# Design review: a minibinder against a Bacteroidota DUF6194 protein

The binder covered a surface of strands and loops on the target, a DUF6194 domain-containing protein from Bacteroidota. Aromatic and aliphatic side chains made up much of this patch, with lysines on the adjoining loops. All structures and binding effects described here were inferred by computation, and none was observed experimentally.

Target sequence: MKIEEIKNYLLQNFDNLQLAEAENDLFFMHKKNDKLPFATLITKDNEYDAVSNLNREGFFRLNFPVDKDTFESLFKELPTGKKLEAFMHIGIDFTKEDTLMPHPTYGSMNWVCIVNPSRKTFETLIVKHLKQSYQKIN

Starting binder sequence: MLTVRDKVHERLQKYAKEYKEERGEDSSADNIKVLTFYLYVIFMMILIDLQDDGVDEDDLTEEDLDEIVEIVKKKYNQ

This is the structural model for those sequences.
Amino acid sequence: MKIEEIKNYLLQNFDNLQLAEAENDLFFMHKKNDKLPFATLITKDNEYDAVSNLNREGFFRLNFPVDKDTFESLFKELPTGKKLEAFMHIGIDFTKEDTLMPHPTYGSMNWVCIVNPSRKTFETLIVKHLKQSYQKIN
Amino acid sequence: MLTVRDKVHERLQKYAKEYKEERGEDSSADNIKVLTFYLYVIFMMILIDLQDDGVDEDDLTEEDLDEIVEIVKKKYNQ
């Protein structure tokens, strides 16, 4: 999928989101709870997070939180870390496309990520988790 | 009444604005929100560590919050 298709999906299907844009990265903030974003679309590597090699044309990473039970169910065989960057150094290939993974930096807060999801994966897997996460914020 | 999380968020947002302005960086509302988010995540990790040590966040004093905010600033600037 193109990043614009995901952007439009999020804004059209979740009523209380506000878009914040910083250096082409997209932050979908909830109007009533704006301390943490509901989701992000990250389009480039930065000083703190370069593990997905996003500095390639058309590459982006969708990132969003899930609840603890969902995170543990998705990643049963991975160690659970409580520290920032807990999943960054355990041998996950964060450059892999269309694959739901723990967030490299924020996985200890039950954030997940996916590089360039296919339409099939987005519609059959990712949308379900986004809707569940949205209901818990509301 | 403001929660501890609200109080810290307000302090971090003020710092994010000052940080951008002092450096001549883009201080639009969106850029301040995004920097505030990155700072707030560091706070949440500190808060999780405190909870694991048995500290109730509602018992944190204004002086405790100021100290935590200084720790967040220091970690962000490393």

Of the binder's three helices, helix 2 supplied most of the starting interface. Its V34, F37 and Y38 gathered around target F27, its Y40 lay against target K35 and L36, and its V41 and M45 reached target M109. From helix 1, binder D6 formed a salt bridge with target K35, while in helix 3 the backbone of binder Y76 was hydrogen-bonded to target Y48.

Each round made substitutions in the best binder so far, called the parent sequence, and was judged against it.

## Round 1: K20->R

The substitution K20->R in helix 1 was predicted to be beneficial. Neither lysine nor arginine held a steady contact with the target, so local chemistry did not explain the gain. New packing appeared elsewhere, between binder M45 and target Y106, binder I48 and target M109, and binder Y76 and target Y48, possibly reflecting a small shift in how the binder sat. R20 was carried forward.

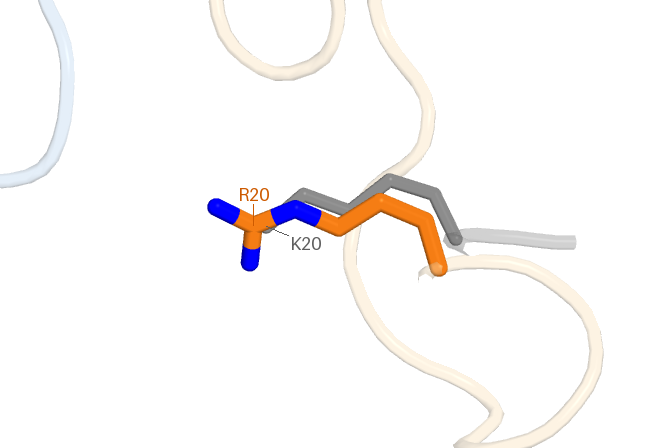
K20->R, with no target residue near enough to draw; close-ups show the old side chain in gray, the new one in orange and target residues in blue. Here and below, any dashes link polar atoms that lie close in one sampled model; the text follows the consensus of the predictions, so the two can differ.

## Round 2: N31->Y/D49->S

With N31->Y/D49->S, both in helix 2, predicted affinity decreased. Binder N31 had only grazed target E21 and A22, whereas the tyrosine rested against target A22 and E23. Farther along the helix, serine gave up the contact that binder D49 had made with target K83. Losing an acid near a lysine may have outweighed the added packing, or the ring may have fitted poorly, but neither substitution was tested alone. Both were discarded.

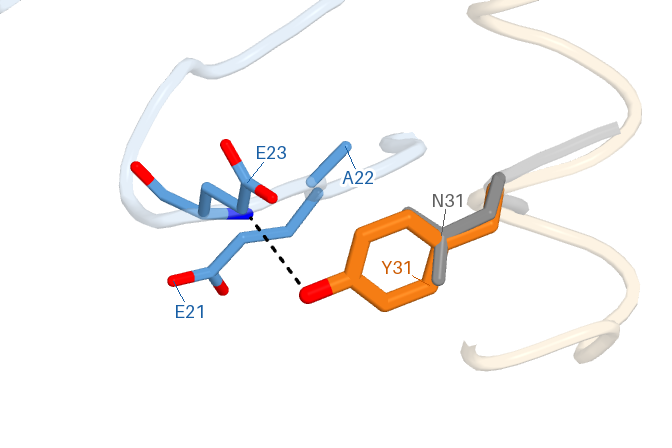
N31->Y beside target E21, A22 and E23.

## Round 3: V34->R

The helix 2 variant V34->R ranked far lower than the parent sequence. Valine had sat against target A22 and F27, and with arginine the binder could no longer be placed reliably. A compact hydrophobic side chain suits these nonpolar strand residues, and a long, charged one was probably hard to accommodate there. V34 stayed.

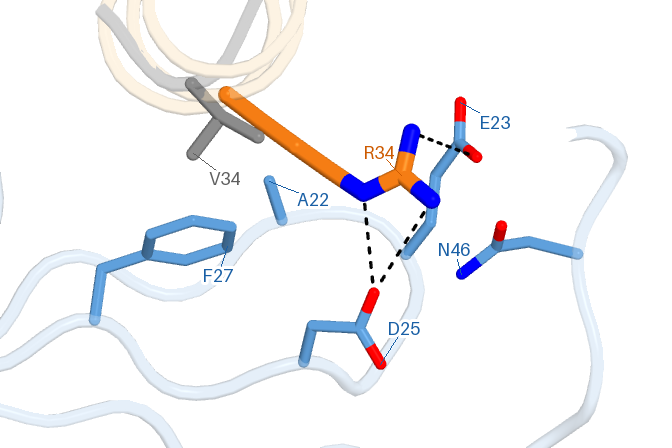
V34->R with target A22, E23, D25, F27 and N46.

## Round 4: V41->M

V41->M, in the middle of helix 2, was predicted to boost binding. In the parent sequence, valine had reached only target Y106. Methionine kept that contact and extended to target L36, M109 and W111. Its longer, flexible side chain likely filled hydrophobic space beyond the reach of the short, branched valine. M41 joined the parent sequence.

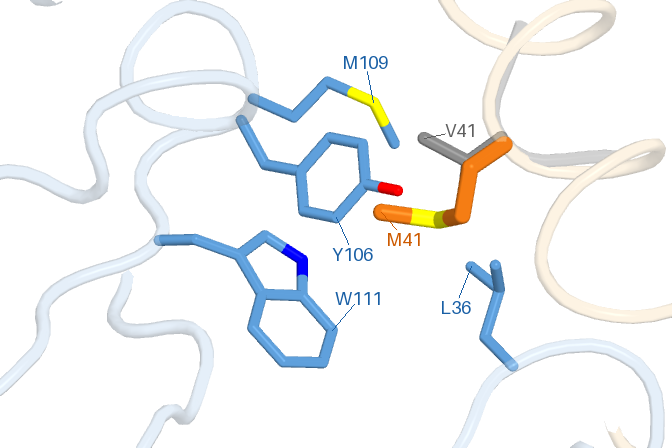
V41->M among target L36, Y106, M109 and W111.

## Round 5: M41->V/M45->N

The helix 2 pair M41->V/M45->N was predicted to diminish binding. Back as valine, binder position 41 again touched only target Y106. Binder M45 had lain against target L84, Y106 and M109, whereas asparagine hydrogen-bonded to the backbone of target K82 and leaned on target K83 and L84. Binder D52 gained a salt bridge to target K82, and binder I48 lost contact with target M109.

The new polar interactions apparently did not repay the lost hydrophobic packing. Because the pair also undid round 4, the effect of N45 itself remained unclear. Both methionines were retained.

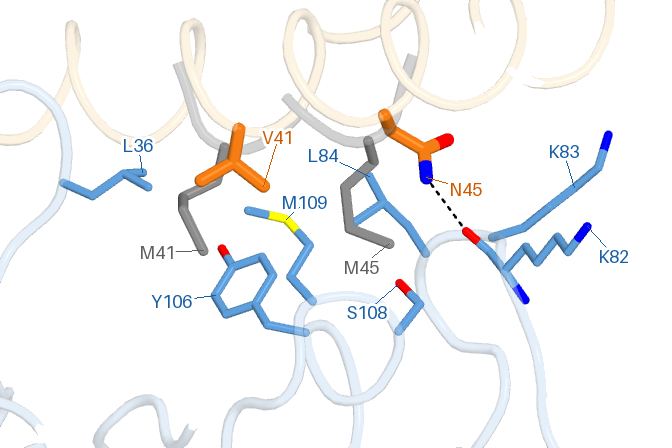
M41->V/M45->N with target L36, K82, K83, L84, Y106 and M109.

## Round 6: D49->E

D49->E in helix 2 was predicted to be neutral. In this parent sequence the aspartate had no stable partner on the target, and glutamate merely brushed target L84. Keeping the charge while adding a methylene at the rim of the interface presumably changed little. The substitution was not adopted.

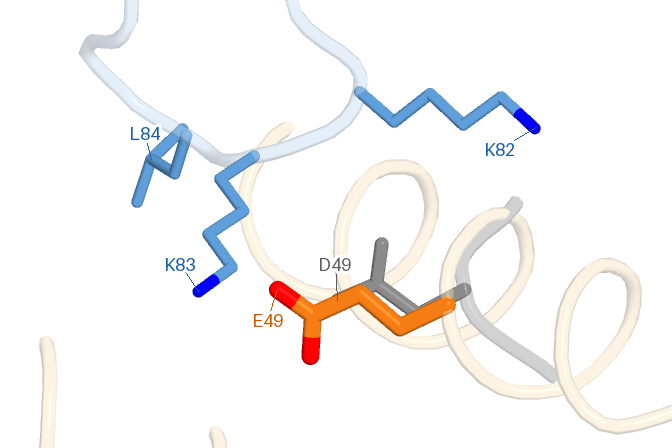
D49->E near target K82, K83 and L84.

## Round 7: Y40->Q

After Y40->Q in helix 2, predicted affinity decreased sharply. The tyrosine had lain against target K35 and L36, and the glutamine variant yielded no dependable bound arrangement. An aromatic ring offers a broad face to a leucine and to the hydrocarbon stem of a lysine, which a smaller, polar amide probably could not replace. Y40 was kept.

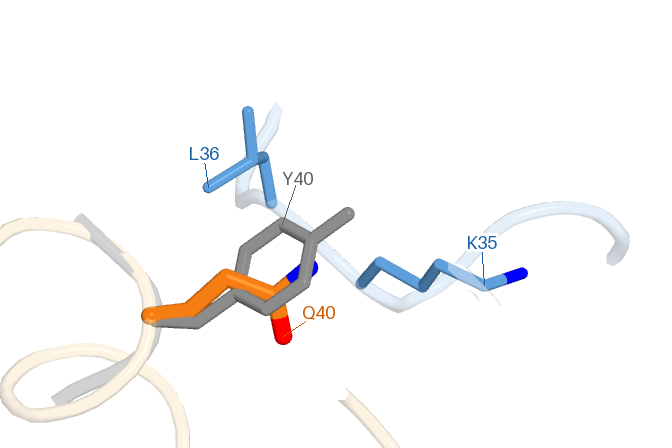
Y40->Q beside target K35 and L36.

## Round 8: Y19->R/M44->L

The design carrying Y19->R/M44->L was predicted to bind better. Binder position 19, in helix 1, had no lasting target contact before or after. In helix 2, binder M44 had touched target M109, and leucine spanned both target L36 and M109. A snugger fit of the branched side chain was a plausible cause, although the substitutions were not separated and round 1 had shown that a position away from the target could matter. Both were carried forward.

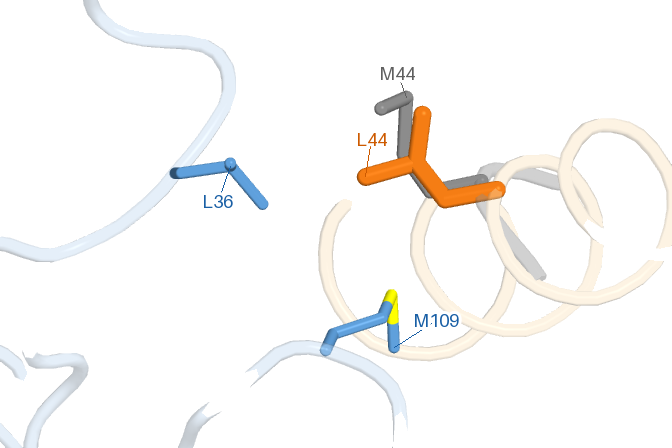
M44->L with target L36 and M109.

## Round 9: M41->G/D52->Y

M41->G/D52->Y, both in helix 2, was predicted to be strongly deleterious. Glycine surrendered the methionine's packing against target L36, Y106, M109 and W111, making only a backbone hydrogen bond to target Y106. Binder D52 had skimmed target K82, while tyrosine settled against target K82 and H89. Elsewhere, binder D30 lost its hydrogen bond to the backbone of target E21, and binder M45 parted from target M109.

Glycine leaves hydrophobic space empty and tends to destabilize helices, making it the likelier cause, though a cost from Y52 could not be excluded. Neither substitution was kept.

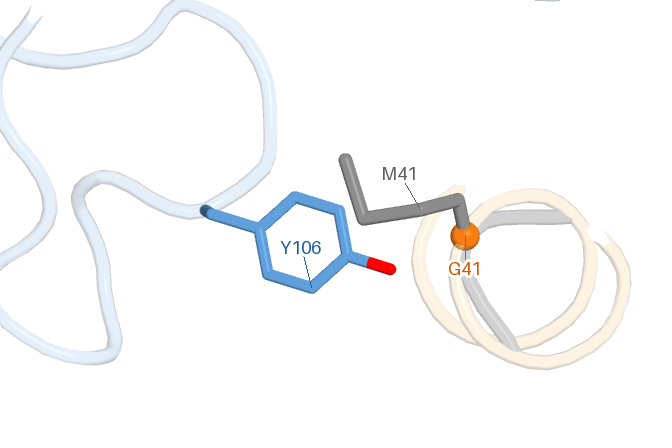
M41->G near target Y106, with the old binder laid onto the new pose.

## Round 10: Y38->R/E67->K

Combining Y38->R in helix 2 with E67->K in helix 3 gave a design that ranked lower. Binder Y38 had packed against target F27, and arginine instead formed a salt bridge with target D25. Binder position 67 made no consistent target contact with either charge. A salt bridge competes with water and may have been worth less than the aromatic packing, but this round alone could not assign the loss. The parent sequence stood.

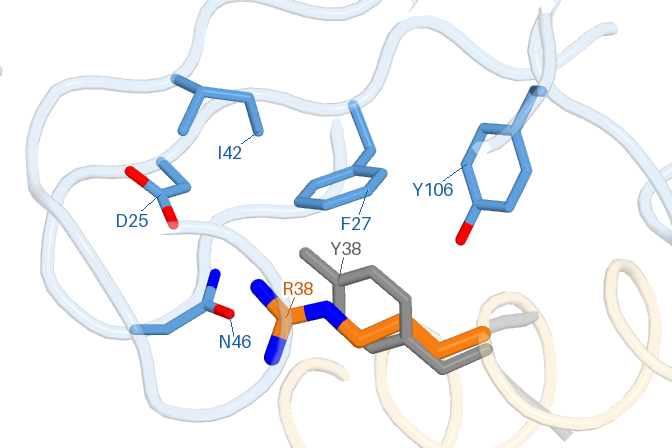
Y38->R with target D25, F27, I42, N46 and Y106.

## Round 11: Y40->F

With Y40->F in helix 2, the design was predicted to bind worse. Phenylalanine met target K35 and L36 just as tyrosine had, so the contacts did not account for the difference. The hydroxyl may have suited a partly exposed position beside a lysine, although no hydrogen bond from it to the target was identified. Tyrosine remained.

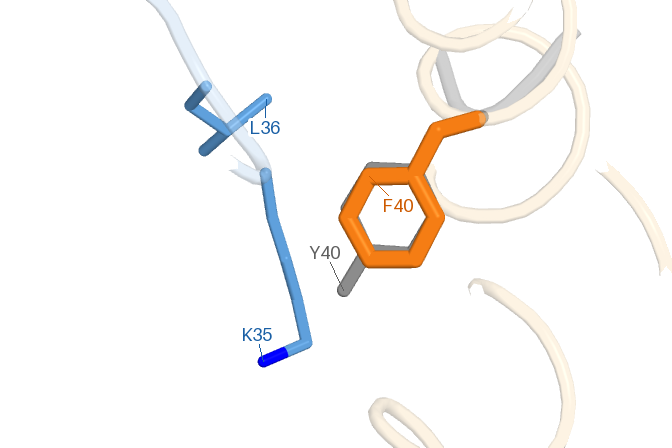
Y40->F against target K35 and L36.

## Round 12: K33->L/Y76->H

Predicted affinity increased with K33->L/Y76->H. In helix 2, binder K33 had made only glancing contact with target Q18, whereas leucine rested on target A20 and M29, nonpolar strand residues that matched its chemistry. In helix 3, histidine preserved the packing against target Y48 and formed a hydrogen bond to it, replacing the one from the backbone of binder Y76. Binder M41 lost its contact with target L36.

Either the wider hydrophobic coverage or the altered hydrogen bond could have produced the gain. Both substitutions entered the parent sequence.

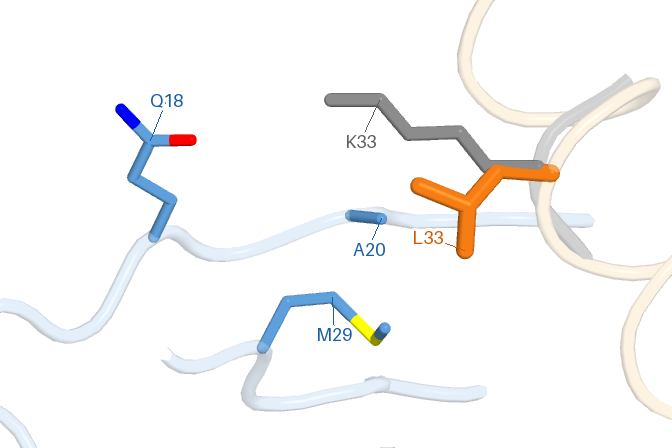
K33->L with target Q18, A20 and M29.

## Round 13: Y38->R

On its own, Y38->R in helix 2 was predicted to be deleterious. The tyrosine by now lay against both target F27 and Y48, while arginine only grazed target D25 and N46. Binder M41 regained contact with target L36, evidently without compensating. This round isolated a cost of arginine at position 38, probably the loss of a ring that fitted its aromatic neighbors. Y38 was retained.

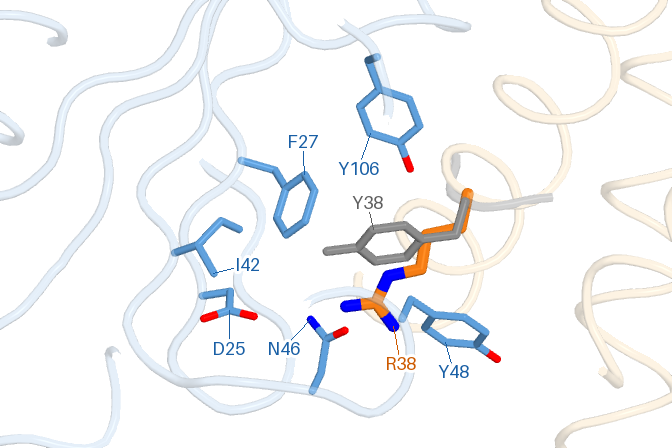
Y38->R among target D25, F27, N46 and Y48.

## Round 14: L44->W

L44->W in helix 2 ranked lower than the parent sequence. Tryptophan touched the same target residues as leucine, L36 and M109, and binder H9 gained a hydrogen bond to the backbone of target D34. These contacts offered no clear reason for the decline, though the bulky indole may have fitted less comfortably while reaching no new partner. L44 stayed.

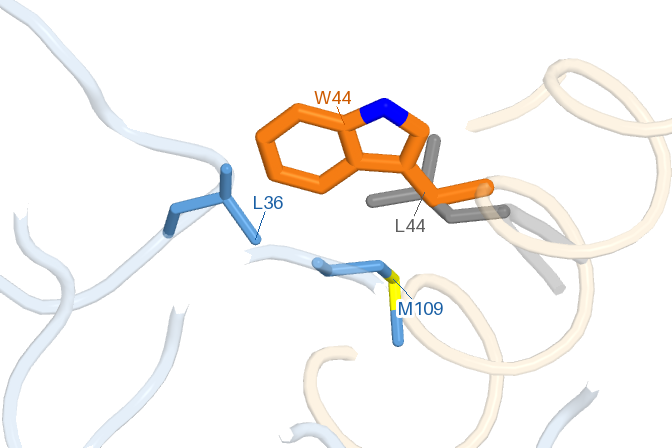
L44->W beside target L36 and M109.

## Round 15: Y38->R/E67->K

Y38->R/E67->K, now applied to the parent sequence from round 12, was predicted to diminish binding greatly. Arginine in helix 2 kept the tyrosine's contact with target Y48 but not with target F27. Binder F37 also lost its packing against target W111, while binder M41 regained target L36.

The drop exceeded that for Y38->R alone, suggesting an added cost from E67->K in this combination. Any such effect was probably indirect, since neither residue at this helix 3 position engaged the target steadily. The pair was dropped.

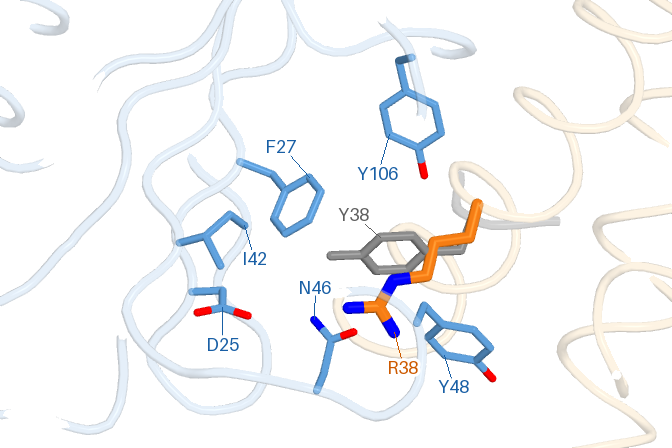
Y38->R with target D25, F27, I42, N46, Y48 and Y106.

## Round 16: V4->A/D52->E

V4->A/D52->E left predicted affinity essentially unchanged. Binder position 4, in helix 1, had no persistent target contact as valine or alanine. In helix 2, glutamate lay against target K82, which the shorter aspartate had scarcely reached. Closer contact with a flexible lysine at the rim appeared to add little, and neither substitution was adopted.

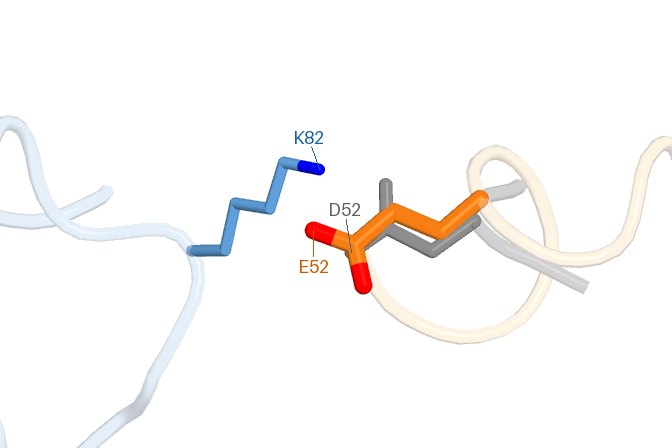
D52->E beside target K82.

## The final design

The best design overall came from round 12 and ranked far higher than the start, with a confidently predicted interface. It carried Y19->R/K20->R/K33->L/V41->M/M44->L/Y76->H.

Final binder sequence: MLTVRDKVHERLQKYAKERREERGEDSSADNILVLTFYLYMIFLMILIDLQDDGVDEDDLTEEDLDEIVEIVKKKHNQ

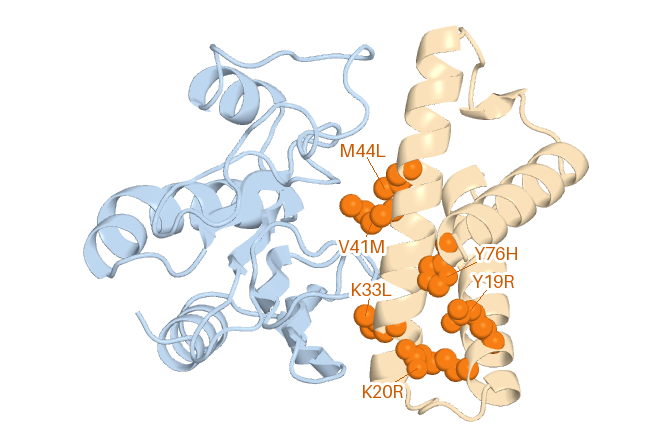
The whole final complex, with the target in pale blue, the binder in pale orange and side chains that differ from the start as orange spheres.

## What this target wants from a binder

The predictions favored a continuous hydrophobic face on binder helix 2. Over the target's strands, that meant compact V34 against target A22 and F27, and aromatic Y38 against target F27 and Y48. Binder position 40, beside target K35 and L36, preferred tyrosine to phenylalanine and especially to glutamine. Binder position 41 favored methionine, long enough to reach target Y106, M109 and W111. Leucine suited binder positions 33 and 44, although each arrived with a second substitution.

Binder F37, M45 and I48 completed the nonpolar face. Around it, binder D6 and H9 met target K35, binder D30 hydrogen-bonded to the backbone of target E21, and binder H76 to target Y48. None of these positions was varied alone, so their support came mainly from the modelled structure.

The predictions disfavored arginine at binder positions 34 and 38, short side chains at 41 and tryptophan at 44. Lengthening the acids at binder positions 49 and 52 brought no evident gain, and designs that traded central hydrophobic packing for a peripheral salt bridge ranked lower.